# Mutating a nanobody against a Neptuniibacter STAS domain protein

The target is a STAS domain-containing protein from an unclassified Neptuniibacter.

Target sequence: MMDANSVLAMPEELSIANVTEWQQKLGNYLNSVDSVVLDGAQLSRVDTAALQLLTAFCLKAQNLQKSVEWKNPSDSLVKTACQLGLEKTLSLKND

Starting nanobody, numbered sequentially like the target: QVQLQESGGGLVQAGGSLRLSCAASGNTRGIVITGWYRQAPGKEREFVASITSGGSTNYADSVKGRFTISRDNAKNTVYLQMNSLKPEDTAVYYCAVFKLISEDGLSPTFYWGQGTQVTVSS

Predicted starting complex, target first:
């Protein structure tokens, strides 16, 4: 049984090459935890497909009333999210 | 498929106002974010403002306090009220939607409009 507070370590690359695999991993994780914590320490390469997946995931978590928090979001992830206006939706902007 | 129709662009003097409209038609189920982006000649497309299906808004720093995004769900239309316009706001303004297209909710797609020109003269 997974710990309700477990942290999901994100890969070095999230892109069209692996989004189908990560769609399943994110879905399973979301169902197993009470609150989401994503560790972005290694996540340095993202493309548009990755941001689409992460956005869908964060919106689904919000709909399930599960909070989303990032540990160690990379500069690359934050920059790309801001360029598309997704930083708040992805929980990458502190208020 | 979603079709987006922008309108409301035009020529305006600095300090003036315009209201852009983005009307969505076709299969609009699953739209979760609608946003405005702009592109000036020779520059990359940049984010302007967005609104989520829950009503949360986000604005680029360059437009905060001057632009307001809003939504009329009955008309499937999102508006961008642009006040205190400056020559640097001159650009083609694009509407875009982020849509979840599968029942699992994790297969999203962006759809883009064709753009409307805004020209602010001094």
């Amino acid at each position: 049984m997974m710990d309700a507070n477990s942290v999901l370590a994100m890969p070095e690359e999230l892109s069209i090459a692996n989004v189908t695999e990560w769609q399943q991993k994110l879905g399973n994780y979301l169902n197993s935890v009470d609150s989401v914590v994503l560790d972005g320490a290694q996540l340095s390469r993202v493309d548009t497909a990755a941001l689409q997946l992460l956005t869908a995931f964060c919106l689904k978590a919000q709909n399930l009333q599960k909070s989303v928090e990032w540990k160690n979001p990379s500069d690359s992830l934050v920059k790309t999210a801001c360029q598309l206006g997704l930083e708040k939706t992805l929980s990458l902007k502190n208020d | 498929q979603v079709q987006l129709q922008e309108s409301g662009g035009g020529l305006v003097q600095a300090g003036g106002s315009l209201r852009l409209s983005c009307a969505a038609s076709g299969n609009t189920r699953g739209i979760v974010i609608t946003g405005w982006y702009r592109q000036a000649p020779g520059k990359e497309r940049e984010f302007v403002a967005s609104i989520t299906s829950g009503g949360s808004t986000n604005y680029a720093d360059s437009v905060k306090g001057r632009f307001t995004i809003s939504r009329d769900n009955a008309k499937n239309t999102v508006y961008l009220q642009m006040n205190s316009l400056k020559p640097e706001d001159t650009a083609v303004y694009y509407c875009a939607v982020f849509k979840l297209i599968s029942e699992d909710g994790l297969s999203p797609t962006f759809y883009w409009g064709q753009g409307t020109q805004v020209t602010v003269s001094s």

All structures and binding effects here are computed predictions, not measurements.

## Asn58Tyr + Phe110Tyr

Problem: If we swap in Asn58Tyr + Phe110Tyr, does the binder hold the target any differently?

Solution: Yes, its predicted hold weakens. The mutations enlarge a CDR2 side chain and add a hydroxyl in CDR3. Neither this variant nor its parent, the starting design, docks reliably, so contacts cannot explain the loss.

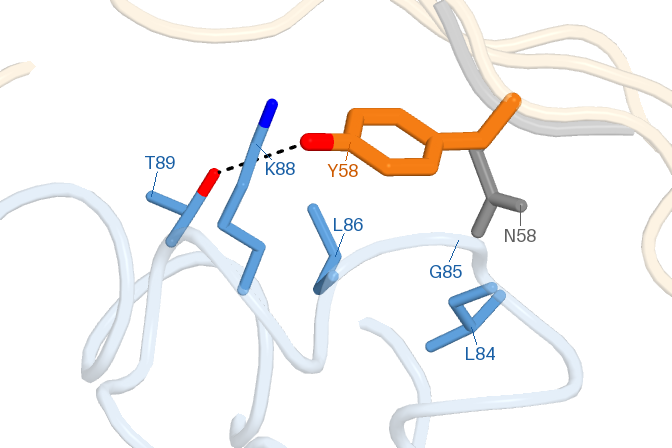
Asn58Tyr near target Gly85, Lys88 and Thr89, with the parent laid onto the variant's pose (old side chain gray, new orange, target residues blue). Only one of the repeated predictions is pictured each time, with dashes for its possible hydrogen bonds; some don't hold up in repeat predictions, and the text doesn't count them.

## Asn58Asp

Problem: Does Asn58Asp cost us any binding?

Solution: Yes, predicted binding drops. Aspartate keeps asparagine's shape and adds a negative charge, but with the pose still uncertain, we cannot tell what that charge meets.

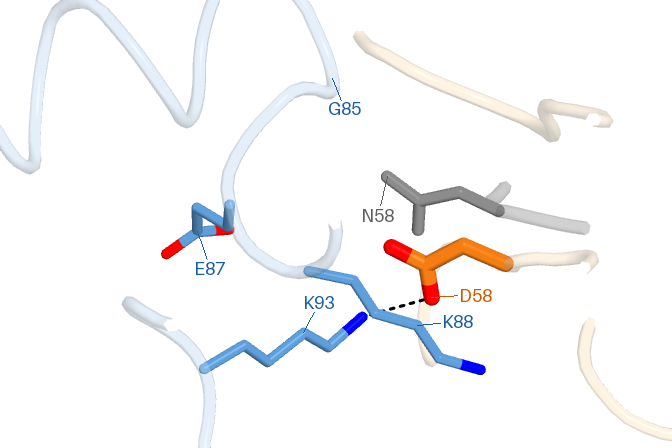
Asn58Asp with target Gly85, Glu87, Lys88 and Lys93.

## Leu106Ile

Problem: Does Leu106Ile make the binder stick better?

Solution: No, modelled binding gets worse. This CDR3 side chain stays hydrophobic while its branch moves nearer the backbone. There are no trustworthy contacts to compare.

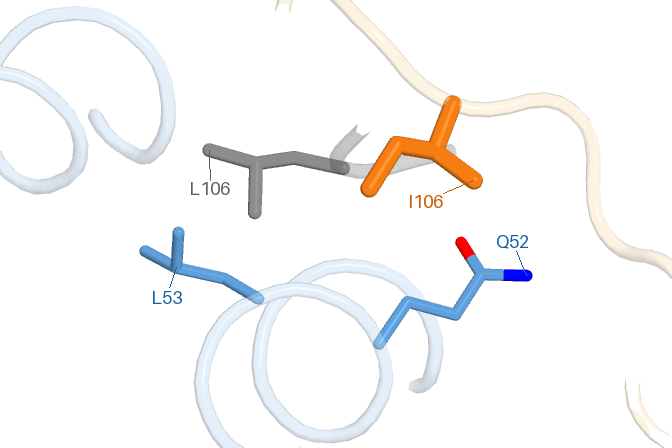
Leu106Ile near target Gln52 and Leu53, with the parent laid onto the variant's pose.

## Thr109Pro

Problem: Would Thr109Pro leave the binder binding any differently from the parent?

Solution: Yes, it is expected to bind more weakly. Proline removes a hydroxyl and restricts the CDR3 backbone, but no dependable pose emerges to show whether either matters.

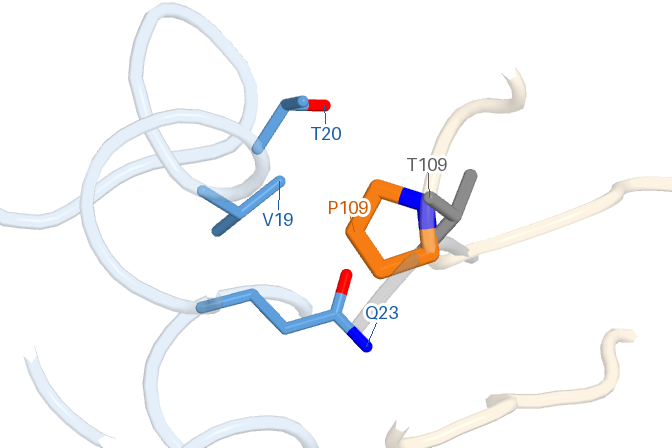
Thr109Pro near target Val19, Thr20 and Gln23, with the parent laid onto the variant's pose.

## Gly105Leu + Leu106Asn

Problem: Does the Gly105Leu + Leu106Asn variant hold on as well as the parent?

Solution: No, it is predicted to hold on less well. CDR3 trades a flexible glycine for leucine, and the neighboring leucine for a polar amide. Docking remains unresolved, leaving the cause open.

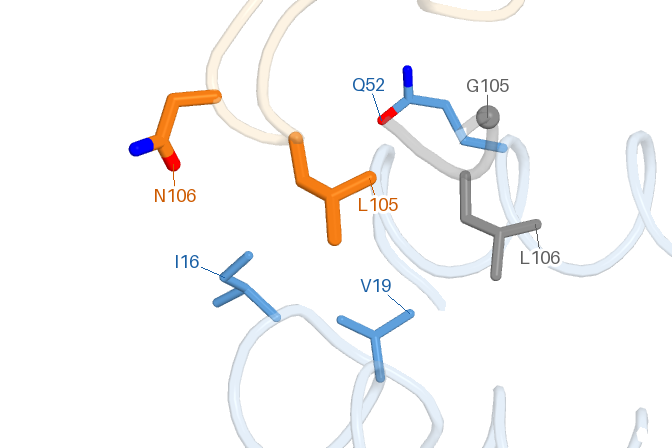
Gly105Leu + Leu106Asn near target Ile16, Val19 and Gln52, with the parent laid onto the variant's pose.

## Ile33Glu + Phe98Asp

Problem: Rank Ile33Glu + Phe98Asp against the parent: which binds more strongly?

Solution: The parent does, by prediction. Hydrophobic residues in CDR1 and CDR3 become acids, which are costly to bury. Without a settled pose, that explanation is only a guess.

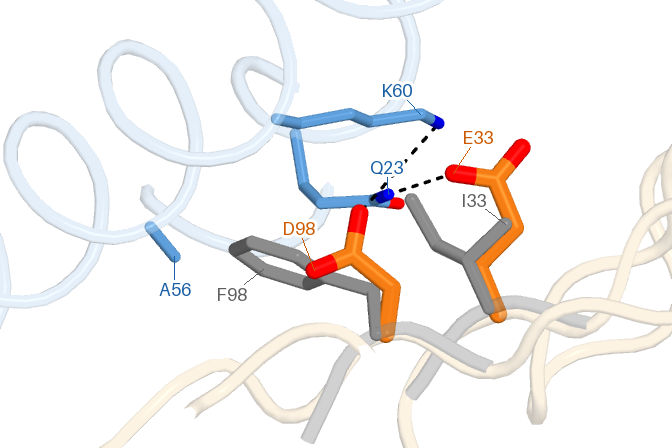
Ile33Glu + Phe98Asp near target Gln23, Ala56 and Lys60, with the parent laid onto the variant's pose.

## Pro108Thr

Problem: If we swap in Pro108Thr, does the binder's hold change?

Solution: Yes, its predicted hold improves, and this variant becomes the parent. Where Pro108 had no definable contacts, the nanobody now docks convincingly. Its Thr108, in CDR3, hydrogen-bonds to the backbone of target Gln52 and rests against target Ala56.

Threonine offers hydrogen-bond donors that proline lacks, plus a methyl group suited to a small hydrophobic neighbor. Removing proline's ring may also let the loop fit the target helix.

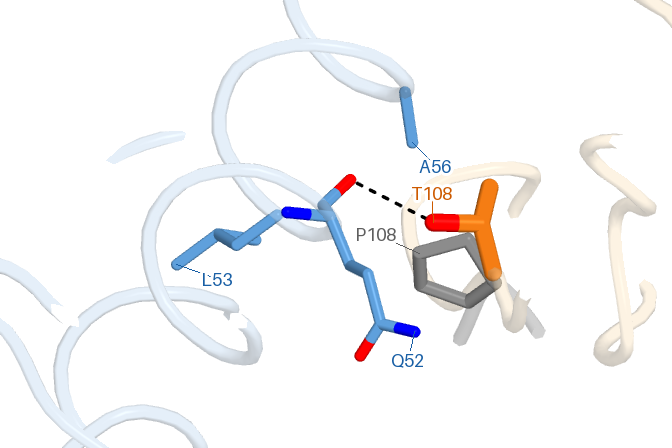
Pro108Thr with target Gln52, Leu53 and Ala56.

## Phe98Asn

Problem: Does Phe98Asn cost us any binding?

Solution: No, computed binding stays about level. The binder's Phe98 lies against target Gln52 and Thr55, whereas Asn98 hydrogen-bonds to Gln52. The polar contact plausibly makes up for the lost packing. With no clear gain, the parent keeps phenylalanine.

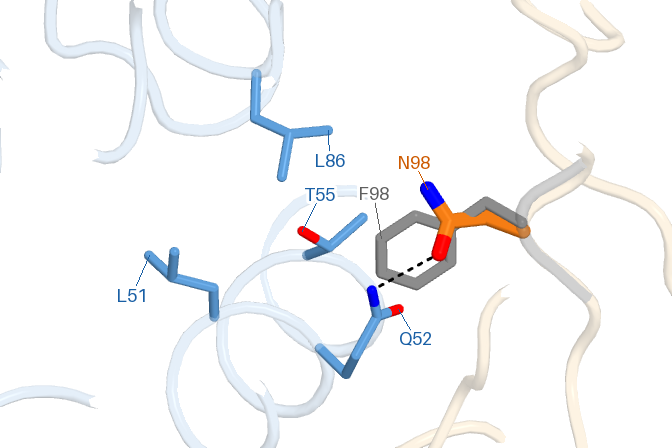
Phe98Asn with target Leu51, Gln52, Thr55 and Leu86.

## Ser50Tyr + Gly105Tyr

Problem: Does Ser50Tyr + Gly105Tyr make the binder stick better?

Solution: No, predicted binding is far worse. In the parent, Ser50 in CDR2 just brushes target Gly85, and Gly105 in CDR3 grazes target Ala56. The variant loses its reliable pose. These spots may lack room for aromatic rings, though either mutation could be responsible.

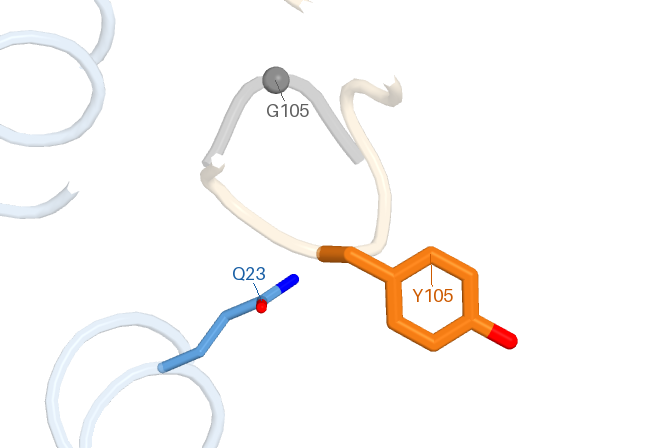
Gly105Tyr near target Gln23, with the variant laid onto the parent's pose.

## Ser50Tyr + Leu106His

Problem: Would Ser50Tyr + Leu106His bind any differently from the parent?

Solution: Yes, much more weakly in the prediction. The parent's Leu106 nestles against target Gln23, Ala56 and Phe57, and the variant has no clear placement. Histidine's polar ring may suit that largely hydrophobic patch poorly. However, Ser50Tyr is shared with the previous variant and could account for both losses.

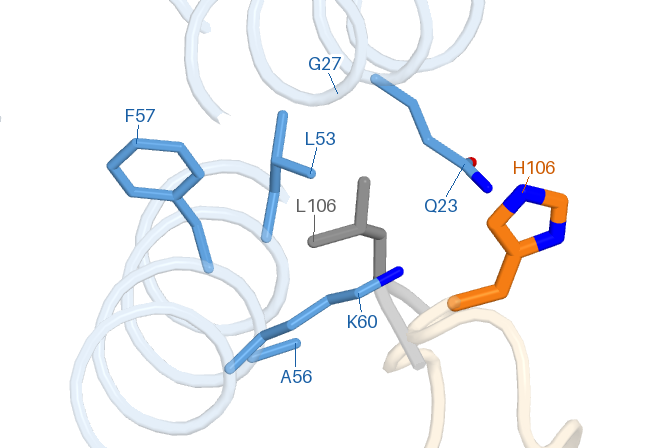
Leu106His near target Gln23, Ala56 and Phe57, with the variant laid onto the parent's pose.

## Leu106Val + Ser107Pro

Problem: Does the Leu106Val + Ser107Pro variant hold on as well as the parent?

Solution: No, its modelled hold is far weaker. The parent's Leu106 covers target Gln23, Ala56 and Phe57, while its Ser107 skims Gln23 and Ala56. The variant no longer docks dependably. Valine may be too short, or proline may distort the loop, and the pair cannot tell us which.

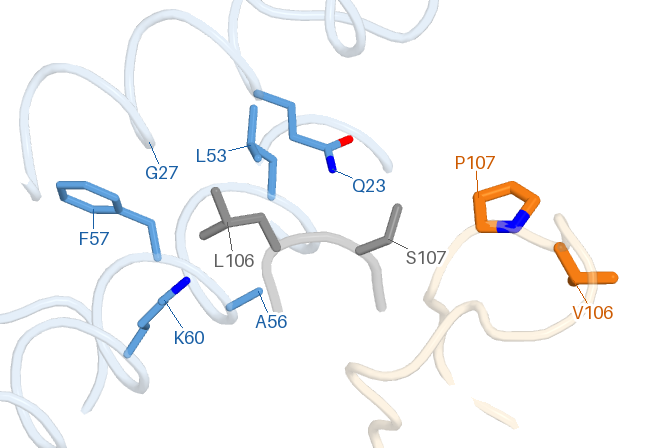
Leu106Val + Ser107Pro near target Gln23, Leu53, Ala56 and Phe57, with the variant laid onto the parent's pose.

## Ser107Asn + Phe110Ile

Problem: Rank Ser107Asn + Phe110Ile against the parent: which binds more strongly?

Solution: The variant is predicted to be far stronger, and it becomes the parent. The binder's Ser107 only skimmed target Gln23 and Ala56, but the longer Asn107 hydrogen-bonds to Gln23 and presses against target Leu53. Its Phe110 lay on target Thr48, whereas Ile110 sits on target Gln52.

The neighbors adjust too. Binder Ser102 gains a hydrogen bond to target Gln23, Leu106 reaches target Lys60, and Phe98 leaves Gln52. The loop seems to seat better as a whole, so neither mutation gets sole credit.

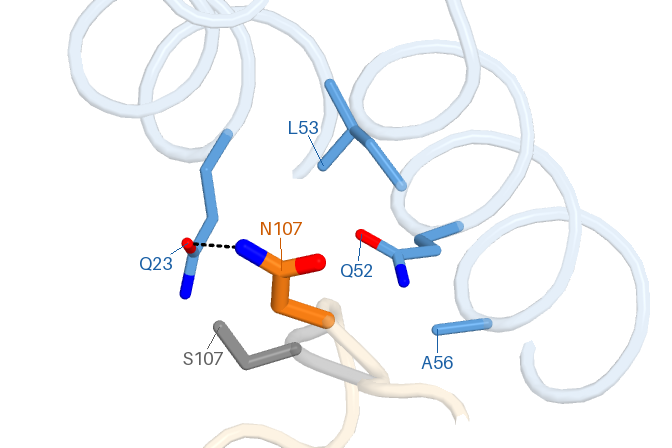
Ser107Asn with target Gln23, Gln52, Leu53 and Ala56.

## Leu106Arg

Problem: If we swap in Leu106Arg, does the binder hold the target any differently?

Solution: Yes, its predicted hold falls sharply. The parent's Leu106 fits against target Gln23, Phe57 and Lys60, and with arginine the pose becomes uncertain. A long, positive side chain probably gives up snug hydrophobic packing while bringing like charge toward Lys60.

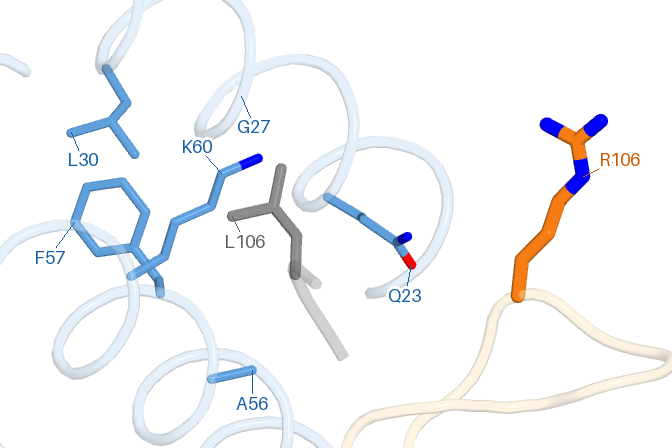
Leu106Arg near target Gln23, Phe57 and Lys60, with the variant laid onto the parent's pose.

## Val32Ile + Phe98Ser

Problem: Does Val32Ile + Phe98Ser cost us any binding?

Solution: Yes, a great deal of predicted binding is lost. In this parent, Val32 in CDR1 meets target Leu59 and Phe98 meets target Leu86. The variant has no reliable pose. Isoleucine may crowd the first contact, or serine may leave a gap at the second. Asparagine was tolerated at 98 in an earlier parent, so a ring is not always required there.

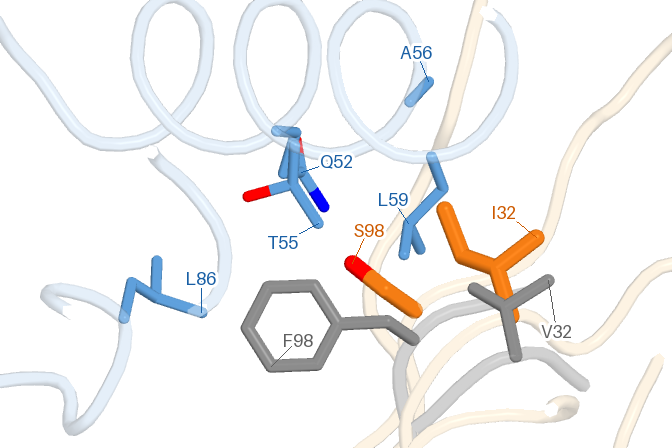
Val32Ile + Phe98Ser with target Thr55, Leu59 and Leu86.

## Val32Tyr + Ile33Leu

Problem: Does Val32Tyr + Ile33Leu make the binder stick better?

Solution: No, computed binding is much worse. The parent's Val32 and Ile33 both lean on target Leu59. Tyr32 keeps that contact and adds target Thr55, but Leu33 only grazes target Leu86 and Thr89.

Although binder Leu100 gains packing against target Ala56, binder Ser102 and Asp104 lose their hydrogen bonds to target Gln23, and binder Asn58 loses its bond to the target's Gly85 backbone. Reshaping CDR1 appears to shift the nanobody enough to disturb the other loops.

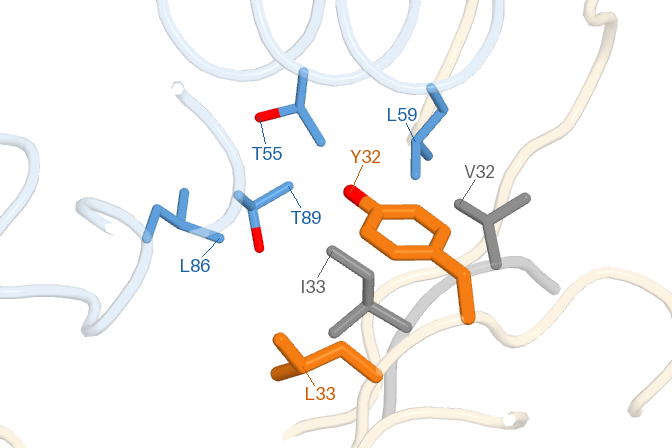
Val32Tyr + Ile33Leu with target Thr55, Leu59, Leu86 and Thr89.

## Ile110Tyr

Problem: Would Ile110Tyr bind any differently from the parent?

Solution: Yes, it is expected to bind far more weakly. Tyrosine touches target Gln52 just as isoleucine does. Yet binder Ser102 and Asn107 lose their hydrogen bonds to target Gln23, and Asn107 comes away from target Leu53. The ring likely displaces CDR3, which fits the earlier gain when Phe110 was replaced alongside Ser107.

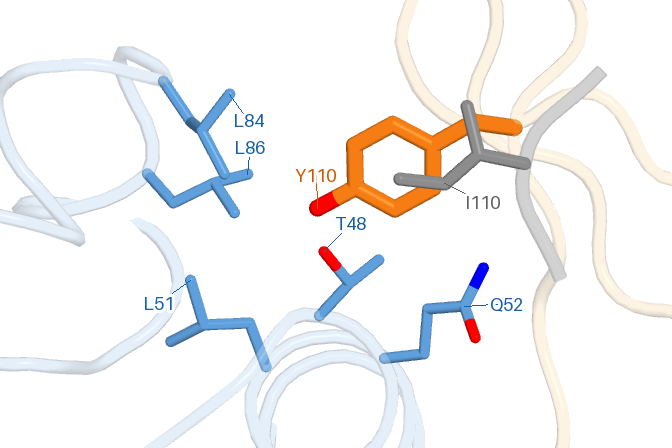
Ile110Tyr with target Thr48, Gln52, Leu84 and Leu86.

## Thr52Lys + Asn58Asp

Problem: Does the Thr52Lys + Asn58Asp variant hold on as well as the parent?

Solution: Yes, it is predicted to hold on better, and both CDR2 mutations are kept. The binder's Thr52 made no consistent contact, while the longer Lys52 lies along target Leu59 and Thr89 and hydrogen-bonds to Thr89. Asp58 gives up asparagine's bond to the target's Gly85 backbone, but stays against target Lys88 and forms a salt bridge with it. Binder Lys64 also no longer sits near the like-charged target Lys93.

Asn58Asp alone lowered predicted binding in the starting design. It may need an established pose to help, or Thr52Lys may supply the gain.

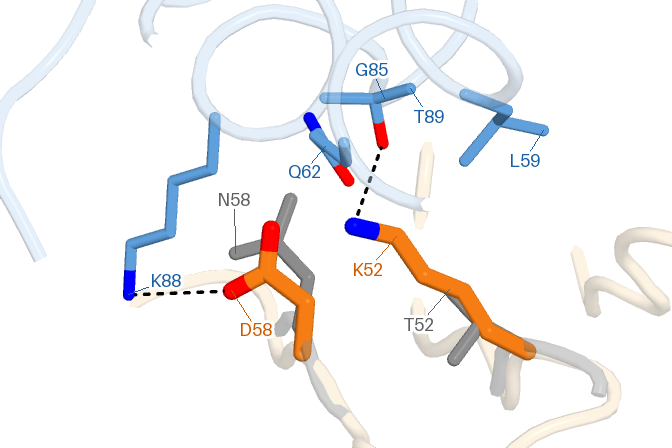
Thr52Lys + Asn58Asp with target Leu59, Gly85, Lys88 and Thr89.

## What this target wants from a binder

The best design carries Thr52Lys + Asn58Asp + Ser107Asn + Pro108Thr + Phe110Ile. It has a confidently modelled interface and is predicted to bind far better than the start.

Final sequence: QVQLQESGGGLVQAGGSLRLSCAASGNTRGIVITGWYRQAPGKEREFVASIKSGGSTDYADSVKGRFTISRDNAKNTVYLQMNSLKPEDTAVYYCAVFKLISEDGLNTTIYWGQGTQVTVSS

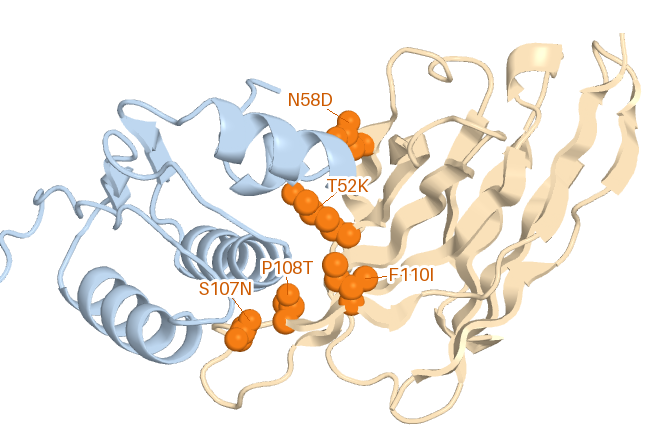
The final complex, with the target pale blue, the binder pale orange and side chains that differ from the start as orange spheres.

The predictions favor a CDR3 that fits closely against the target's helices. Small polar residues, the binder's Ser102, Asp104 and Asn107, hydrogen-bond to target Gln23, while Thr108 bonds to the backbone of target Gln52. Leucine suits binder position 106, beside target Phe57 and Lys60, and compact isoleucine suits 110.

The target's leucines draw hydrophobic partners: binder Val32 and Ile33 on Leu59, Phe98 on Leu86, and framework Tyr37 and Phe47 on Leu84. In CDR2, the predictions favor pairing a long hydrogen-bond donor at 52, reaching target Thr89, with an acid at 58, facing target Lys88. Binder Lys64 remains near Lys88, a possible source of repulsion.

The clearest things to avoid are binder Arg106, Tyr110 and Pro108. Tyrosine at 50 and bulkier residues at 32 also look unfavorable, though they appear only in combinations. Above all, the predictions disfavor added bulk that disturbs the hydrogen bonds around target Gln23, even when the new side chain finds contacts of its own.